The starting design is a 125-residue nanobody set against a largely helical patch of its target, ATP synthase subunit delta. All structures here are computed, and the effect of each mutation is inferred from a prediction of the interface, with nothing measured.

Target sequence: MRSREWSWPRPRRSSARLSTSASTASSLKGRSRRSRVATAAAKRYARAVFDLAQAEGHVEEWARRVARVRELFADPAVAAVLSNPTIATDQREALVAGTPHVLDEEGTNLARLLIESGRIAEALDIDEEFQRLADVAAGRVRATVTTAIELEEQDRDRVARELSRRLDKEVRLSLDVDPRILGGMKLQYGDRVVDASVATRLEQLRRRLAAS

Starting nanobody: QVQLVETGGGLVQAGGSLRLSCAASGRTSSILIMAWFRQAPGTEREFVALIFRNGIPIYADSVKGRFVISRDNDKNMAYLQMNSLKSEDTAIYYCGADSRRRYDAGGLYDLMDYWGQGTQVTVSS

Predicted structure:
Amino acid sequence: MRSREWSWPRPRRSSARLSTSASTASSLKGRSRRSRVATAAAKRYARAVFDLAQAEGHVEEWARRVARVRELFADPAVAAVLSNPTIATDQREALVAGTPHVLDEEGTNLARLLIESGRIAEALDIDEEFQRLADVAAGRVRATVTTAIELEEQDRDRVARELSRRLDKEVRLSLDVDPRILGGMKLQYGDRVVDASVATRLEQLRRRLAAS
Amino acid sequence: QVQLVETGGGLVQAGGSLRLSCAASGRTSSILIMAWFRQAPGTEREFVALIFRNGIPIYADSVKGRFVISRDNDKNMAYLQMNSLKSEDTAIYYCGADSRRRYDAGGLYDLMDYWGQGTQVTVSS
Repeated sequence: MRSREWSWPRPRRSSARLSTSASTASSLKGRSRRSRVATAAAKRYARAVFDLAQAEGHVEEWARRVARVRELFADPAVAAVLSNPTIATDQREALVAGTPHVLDEEGTNLARLLIESGRIAEALDIDEEFQRLADVAAGRVRATVTTAIELEEQDRDRVARELSRRLDKEVRLSLDVDPRILGGMKLQYGDRVVDASVATRLEQLRRRLAAS
Repeated sequence: QVQLVETGGGLVQAGGSLRLSCAASGRTSSILIMAWFRQAPGTEREFVALIFRNGIPIYADSVKGRFVISRDNDKNMAYLQMNSLKSEDTAIYYCGADSRRRYDAGGLYDLMDYWGQGTQVTVSS
């Protein structure tokens, strides 16, 4: 049974936007943050901002700005305003400009660009790619270590030092706990994965025995 | 738990003014947004204006320039000053507030966790 549909008075920009699979729930529900792949557009925006930041010698300042734009756009109330078709673009931009304690002038300019270009949903991917570019330029490597039980602080520091020594780079660790690996650890940095977990070792042995 | 009570509705001539108030009580420290929606007979509830805790207002295009939303955080009050009223502004006006993030923020209506009972505004021509 279909209730009578209400329609908002349309602005003069009444382009028809048909609902398609591009706005599916899978962009919000079906994926963890770790399984997401940055869009080509998000990578291009991140590269453009990074090249500007590097040419000006302000990479770390821009890293903070991009992160703050991501945080602002991730707020559900802000996101609801920015996506509402009955709210004119100038009000969406005024919302961003009214947050000087969150964004400075250049951060506000980036946020306005993303609003105008319709890329609000890509802010997370842009921030992640910018951080990757900044890390590479600074000689840093971001690594995720997954263990079956939480590492003690001493063990965390030892892992970070050993990885830094092997890579000849500063390492920033993120820790993750997954009892399903049974023991050992998984290490992920960049696009590499080193899986030394007990669960993987047992599965490899099982496959060898089955193949005989 | 937040309770919202609207006051200030009534009958007014076209071109006139009216001020609505919304008093919030209960666990109000978590409220980020206070908002006004309205519903005319035979229509769905539509967004009118909202205001963030830091005082930033947002308006629907149909009321921008005529309505002013404001907020007093110390008193947990939101106000809607309605000027240059037209007959199409006739509706029941509802105060809404958020208190939680929603999994799917499909729109401003769905963001509101709490609603008042509404106050009637009637604009005669």

Residues are numbered sequentially along each chain, with no antibody numbering scheme.

The binder's CDR2 supplies a broad hydrophobic surface: F52 rests against target A77, V78, V81 and L95, I56 against target L95 and G98, and I58 against target V81, I87 and Q91. The backbone of binder Y59 hydrogen-bonds to target Q91. In CDR1, I33 meets target A77, while in CDR3, L108 covers target A80 and L111 lies on target P76 and A77. The framework also takes part: F47 touches target I87, and K64 forms a salt bridge with target D90 while leaning on Q91.

## Trial 1: I56N

What happens when I56N puts a polar amide into the binder's CDR2?

Result: The modelled interface deteriorates, and the starting design remains the incumbent, the best design so far. Isoleucine lies against target L95 and G98, whereas the asparagine variant cannot be placed with confidence. A leucine and a glycine offer no side-chain hydrogen bonds, so the amide probably gains little for the water it must shed.

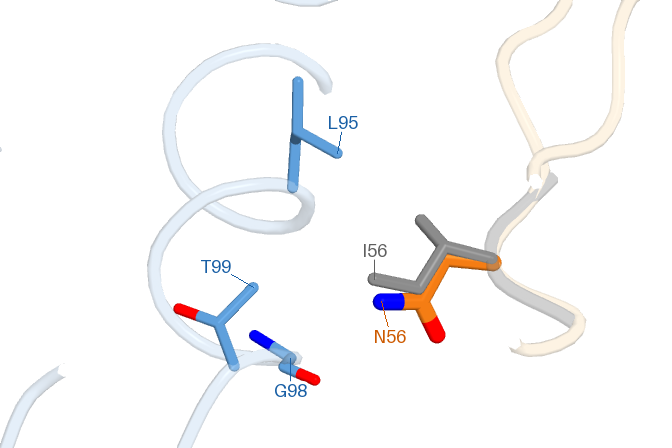
Binder mutation I56N, with the old side chain in gray, the new one in orange, and target L95, G98 and T99 in blue. Each close-up shows one of several predicted models, with close polar atoms joined by dashes; a bond that most other predictions lack is treated as absent in the text.

## Trial 2: L108Y

How does the design respond to L108Y, an aromatic substitution in CDR3?

Result: The predicted effect is negative, so leucine stays. It sits on target A80, and with tyrosine no reliable pose emerges. An alanine lets a partner approach the helix closely, which may suit a compact branched side chain better than a long, rigid ring.

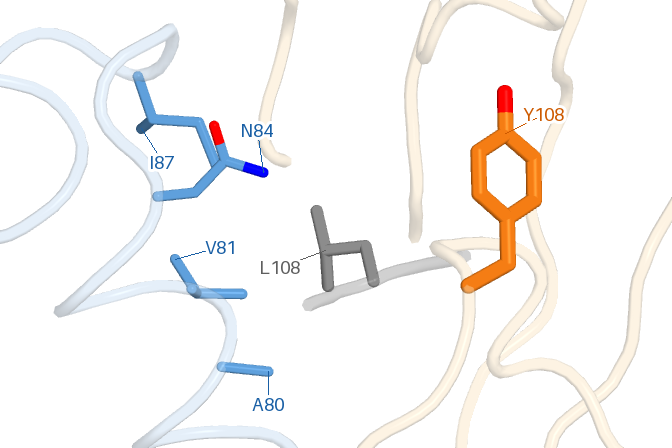
Binder mutation L108Y beside target A80, V81, N84 and I87.

## Trial 3: I58L

I58L moves a side-chain branch in CDR2. What follows?

Result: The modelled interface worsens, and the mutation is dropped. Isoleucine spans target V81, I87 and Q91, but the leucine variant has no dependable placement. Since the two residues match in size and are both hydrophobic, the likely difference is shape, or isoleucine's greater preference for an extended backbone.

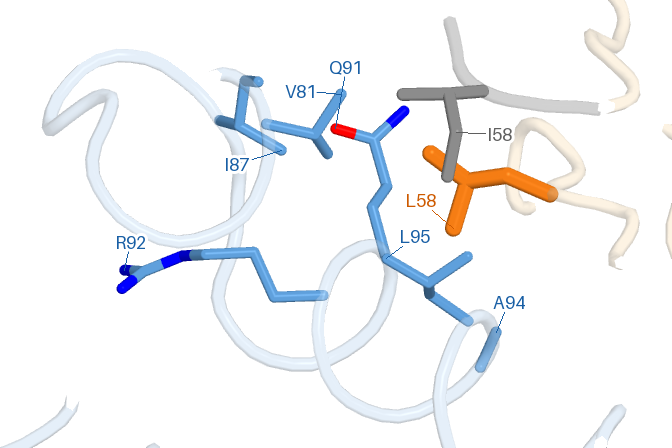
Binder mutation I58L among target V81, I87, Q91 and L95.

## Trial 4: R101W

What does R101W do by trading a charge in CDR3 for an indole ring?

Result: Its predicted effect is negative, and the incumbent stands. Arginine has no consistent contact with the target, and the tryptophan variant's position is uncertain, so contacts do not explain the result. An altered CDR3 conformation is one possibility.

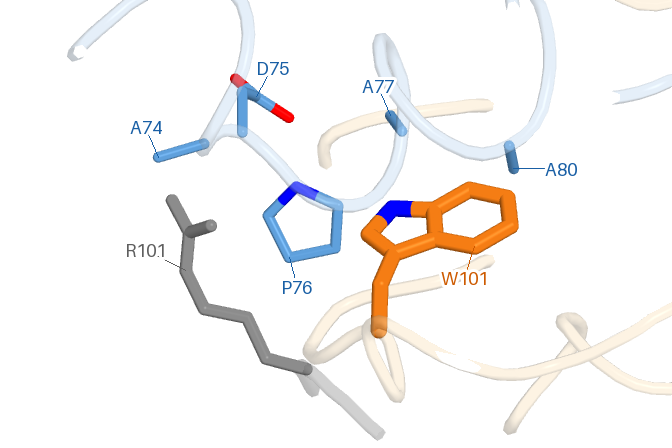
Binder mutation R101W with target D75, P76, A77 and A80.

## Trial 5: L50F

How does L50F, which enlarges a hydrophobic residue in CDR2, fare?

Result: The modelled interface deteriorates, so leucine is retained. It only grazes target V81, and phenylalanine leaves the complex without a convincing arrangement. A light contact need not mean spare room: the ring may crowd neighbouring binder side chains.

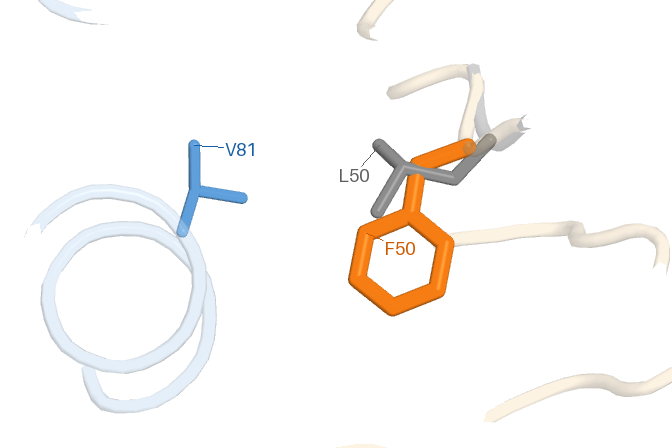
Binder mutation L50F next to target V81.

## Trial 6: L108R

What comes of placing a positive charge in CDR3 with L108R?

Result: The mutation has a negative predicted effect and is discarded. Leucine's contact with target A80 gives way to a complex with no trustworthy pose. Arginine is longer and costly to bury, which plausibly makes it a poor match for this small nonpolar surface.

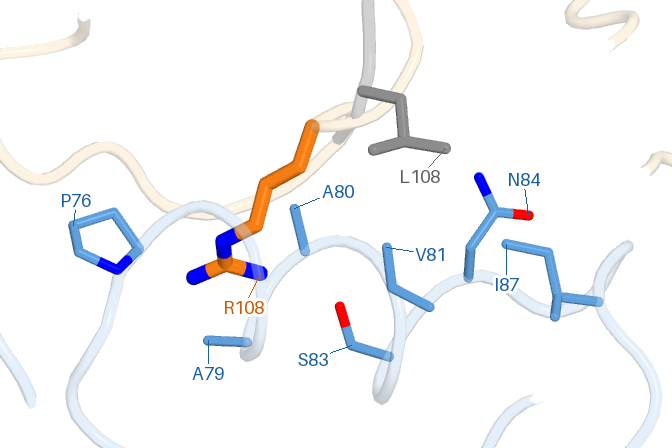
Binder mutation L108R with target A80, V81, S83, N84 and I87.

## Trial 7: L111V

L111V shortens a CDR3 side chain by one carbon. What is the effect?

Result: The modelled interface is essentially unchanged, and the incumbent keeps leucine. Leucine reaches target P76 and A77, while valine touches only A77. This suggests that the contact with the proline adds little, or that valine makes up for it in some other way.

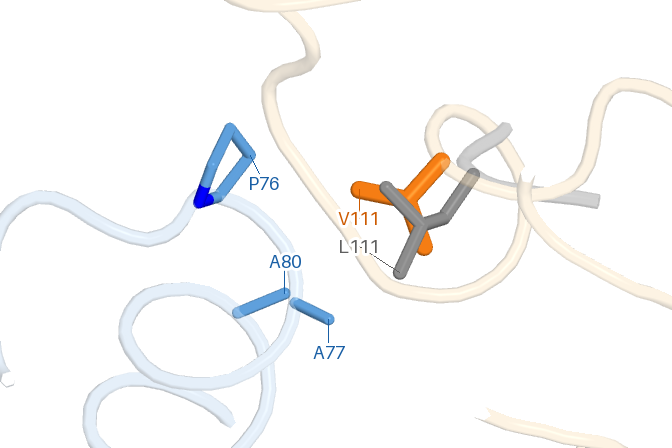
Binder mutation L111V near target P76, A77 and A80.

## Trial 8: N54Y

What happens when N54Y replaces a small amide in CDR2 with an aromatic ring?

Result: The modelled interface improves, and this variant becomes the incumbent. Asparagine merely brushes target G98 and H101, whereas tyrosine settles against T99 and P100 in the target's loop. Aromatic rings often stack well on proline, which could explain the gain. The binder also shifts, and its F47 loses contact with target I87, so the effect extends beyond the mutated residue.

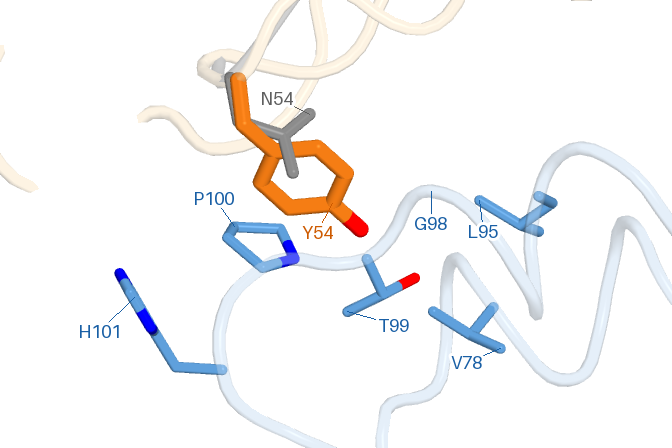
Binder mutation N54Y alongside target G98, T99, P100 and H101.

## Trial 9: I56L

How does the incumbent take I56L, an exchange of isomers in CDR2?

Result: The predicted effect is positive, and I56L is carried forward with N54Y. Leucine touches target L95 and G98 just as isoleucine does, but the pose moves. Binder F47 regains target I87, binder I58 reaches target L95, and binder D61 forms a backbone-to-backbone hydrogen bond with target T86. In exchange, binder F52 leaves target V78 and V81, and binder I58 also leaves V81.

Unlike asparagine, leucine keeps this position nonpolar, and its different branching may let the whole binder sit more favorably.

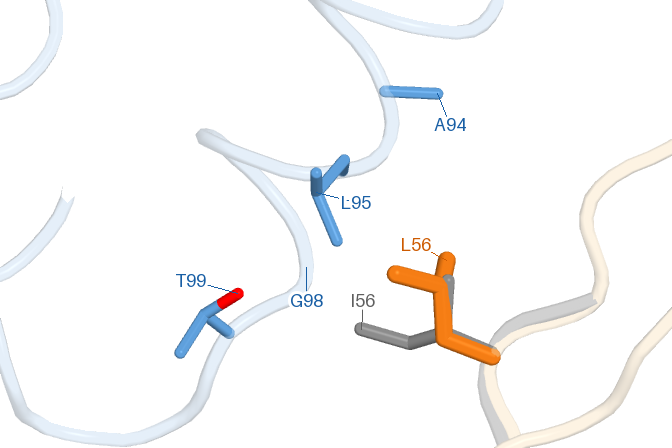
Binder mutation I56L with target A94, L95, G98 and T99.

## Trial 10: L50W

What does tryptophan do in CDR2 when introduced by L50W?

Result: The modelled interface deteriorates sharply, leaving the incumbent in place. Leucine still makes only glancing contact with target V81, and the tryptophan variant finds no credible pose. Together with L50F, this suggests that the position lacks room for an aromatic ring.

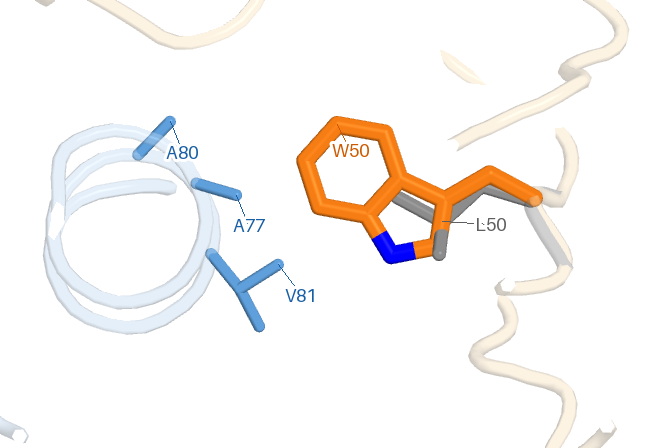
Binder mutation L50W near target A77, A80 and V81.

## Trial 11: F52V

F52V swaps a CDR2 ring for a small branched side chain. How does it fare?

Result: The predicted effect is strongly negative, so phenylalanine stays. In the incumbent it presses on target L95, while with valine the binder's placement becomes unreliable. Valine is also hydrophobic, but it is probably too short to fill the same space or support the surrounding loop.

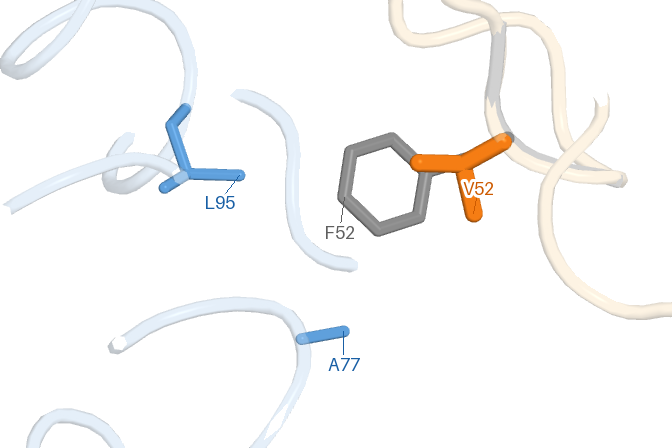
Binder mutation F52V with target A77 and L95.

## Trial 12: L108F

What follows when L108F gives CDR3 a ring with no hydroxyl?

Result: The modelled interface becomes far worse, and the mutation is rejected. By now leucine nestles against target A80, V81 and N84, whereas the phenylalanine variant has no well-defined pose. As both tyrosine and phenylalanine lose ground, ring bulk or shape is a likelier obstacle than tyrosine's hydroxyl.

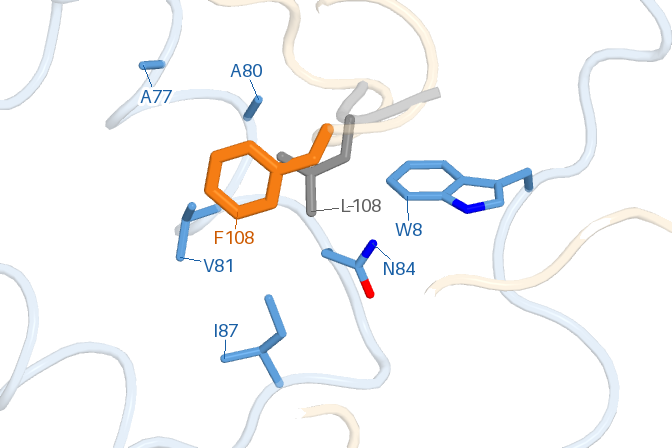
Binder mutation L108F among target A80, V81, N84 and I87.

## Trial 13: L108A

What if L108A trims the same side chain to a methyl group?

Result: The predicted effect is large and negative, and the incumbent holds. Leucine's fit against target A80, V81 and N84 is replaced by an uncertain arrangement, and alanine presumably leaves that surface uncovered. With smaller, aromatic and charged replacements all faring worse, the site appears to favor a medium-sized aliphatic residue.

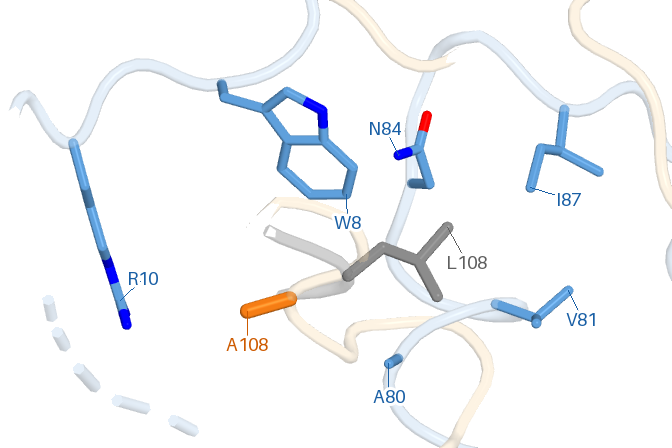
Binder mutation L108A beside target A80, V81, N84 and I87.

## Trial 14: L32Y

How does L32Y, an aromatic substitution in CDR1, affect the design?

Result: The modelled interface improves, and L32Y joins the incumbent. Leucine scarcely reaches target A77, while tyrosine rests against it. The longer side chain seems to close a gap, offering its ring to the alanine's methyl group.

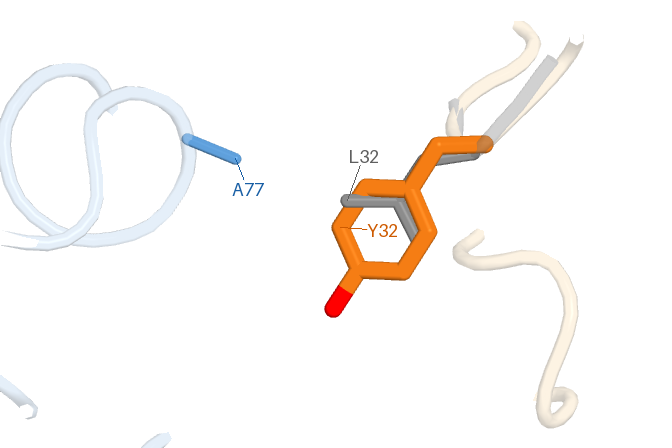
Binder mutation L32Y next to target A77.

## Trial 15: L111F

What is the outcome of L111F, which enlarges a CDR3 side chain?

Result: The predicted effect is negative, so leucine is kept. Phenylalanine preserves the contacts with target P76 and A77 and adds A80, so the contacts alone do not account for the loss. Given that the smaller valine is tolerated, the ring may introduce crowding.

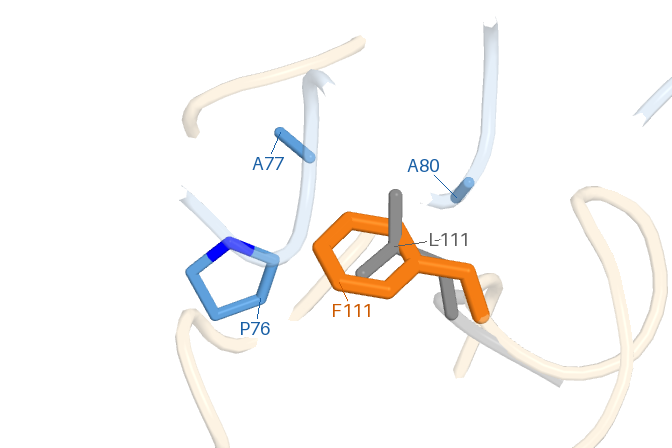
Binder mutation L111F with target P76, A77 and A80.

## What the target wants

The best design carries L32Y, N54Y and I56L. Its modelled interface is far better than that of the starting design, though it is predicted with only moderate confidence.

Final nanobody: QVQLVETGGGLVQAGGSLRLSCAASGRTSSIYIMAWFRQAPGTEREFVALIFRYGLPIYADSVKGRFVISRDNDKNMAYLQMNSLKSEDTAIYYCGADSRRRYDAGGLYDLMDYWGQGTQVTVSS

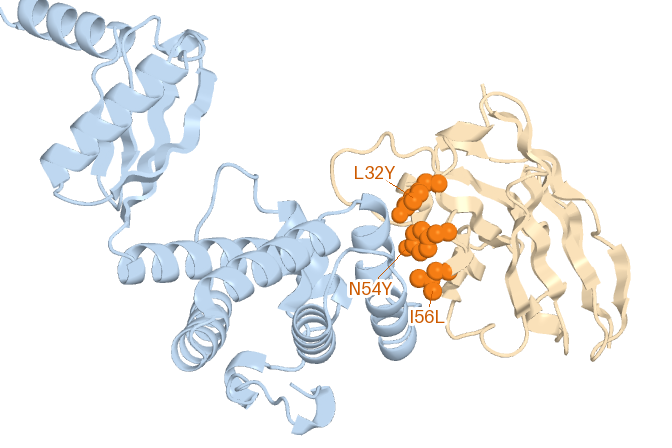
The whole final complex, with the target in pale blue, the binder in pale orange and the side chains that differ from the start as orange spheres.

The predictions favor a closely fitted hydrophobic centre. On the binder, that means an aromatic F52 against target L95, a leucine at 56 against target L95 and G98, an isoleucine at 58 against target I87 and L95, and a leucine at 108 against target A80, V81 and N84. Binder position 111, by target A77, accepts leucine or valine.

Around this centre, they favor tyrosines at binder positions 32 and 54. Y32 covers target A77, while Y54 lies on target T99 and P100 and, in the final model, hydrogen-bonds to T99. That model also has salt bridges from binder K64 to target D90 and from binder R100 to target D75, backbone hydrogen bonds from binder Y59 and D61 to target Q91 and T86 respectively, and binder F47 against target I87. No trial tests these supporting residues directly.

The predictions disfavor aromatic rings at binder positions 50, 108 and 111, tryptophan at 101, asparagine at 56, arginine at 108, and much smaller side chains at 52 or 108. Even isomers are best judged site by site, since changing isoleucine to leucine improves the modelled interface at 56 and worsens it at 58.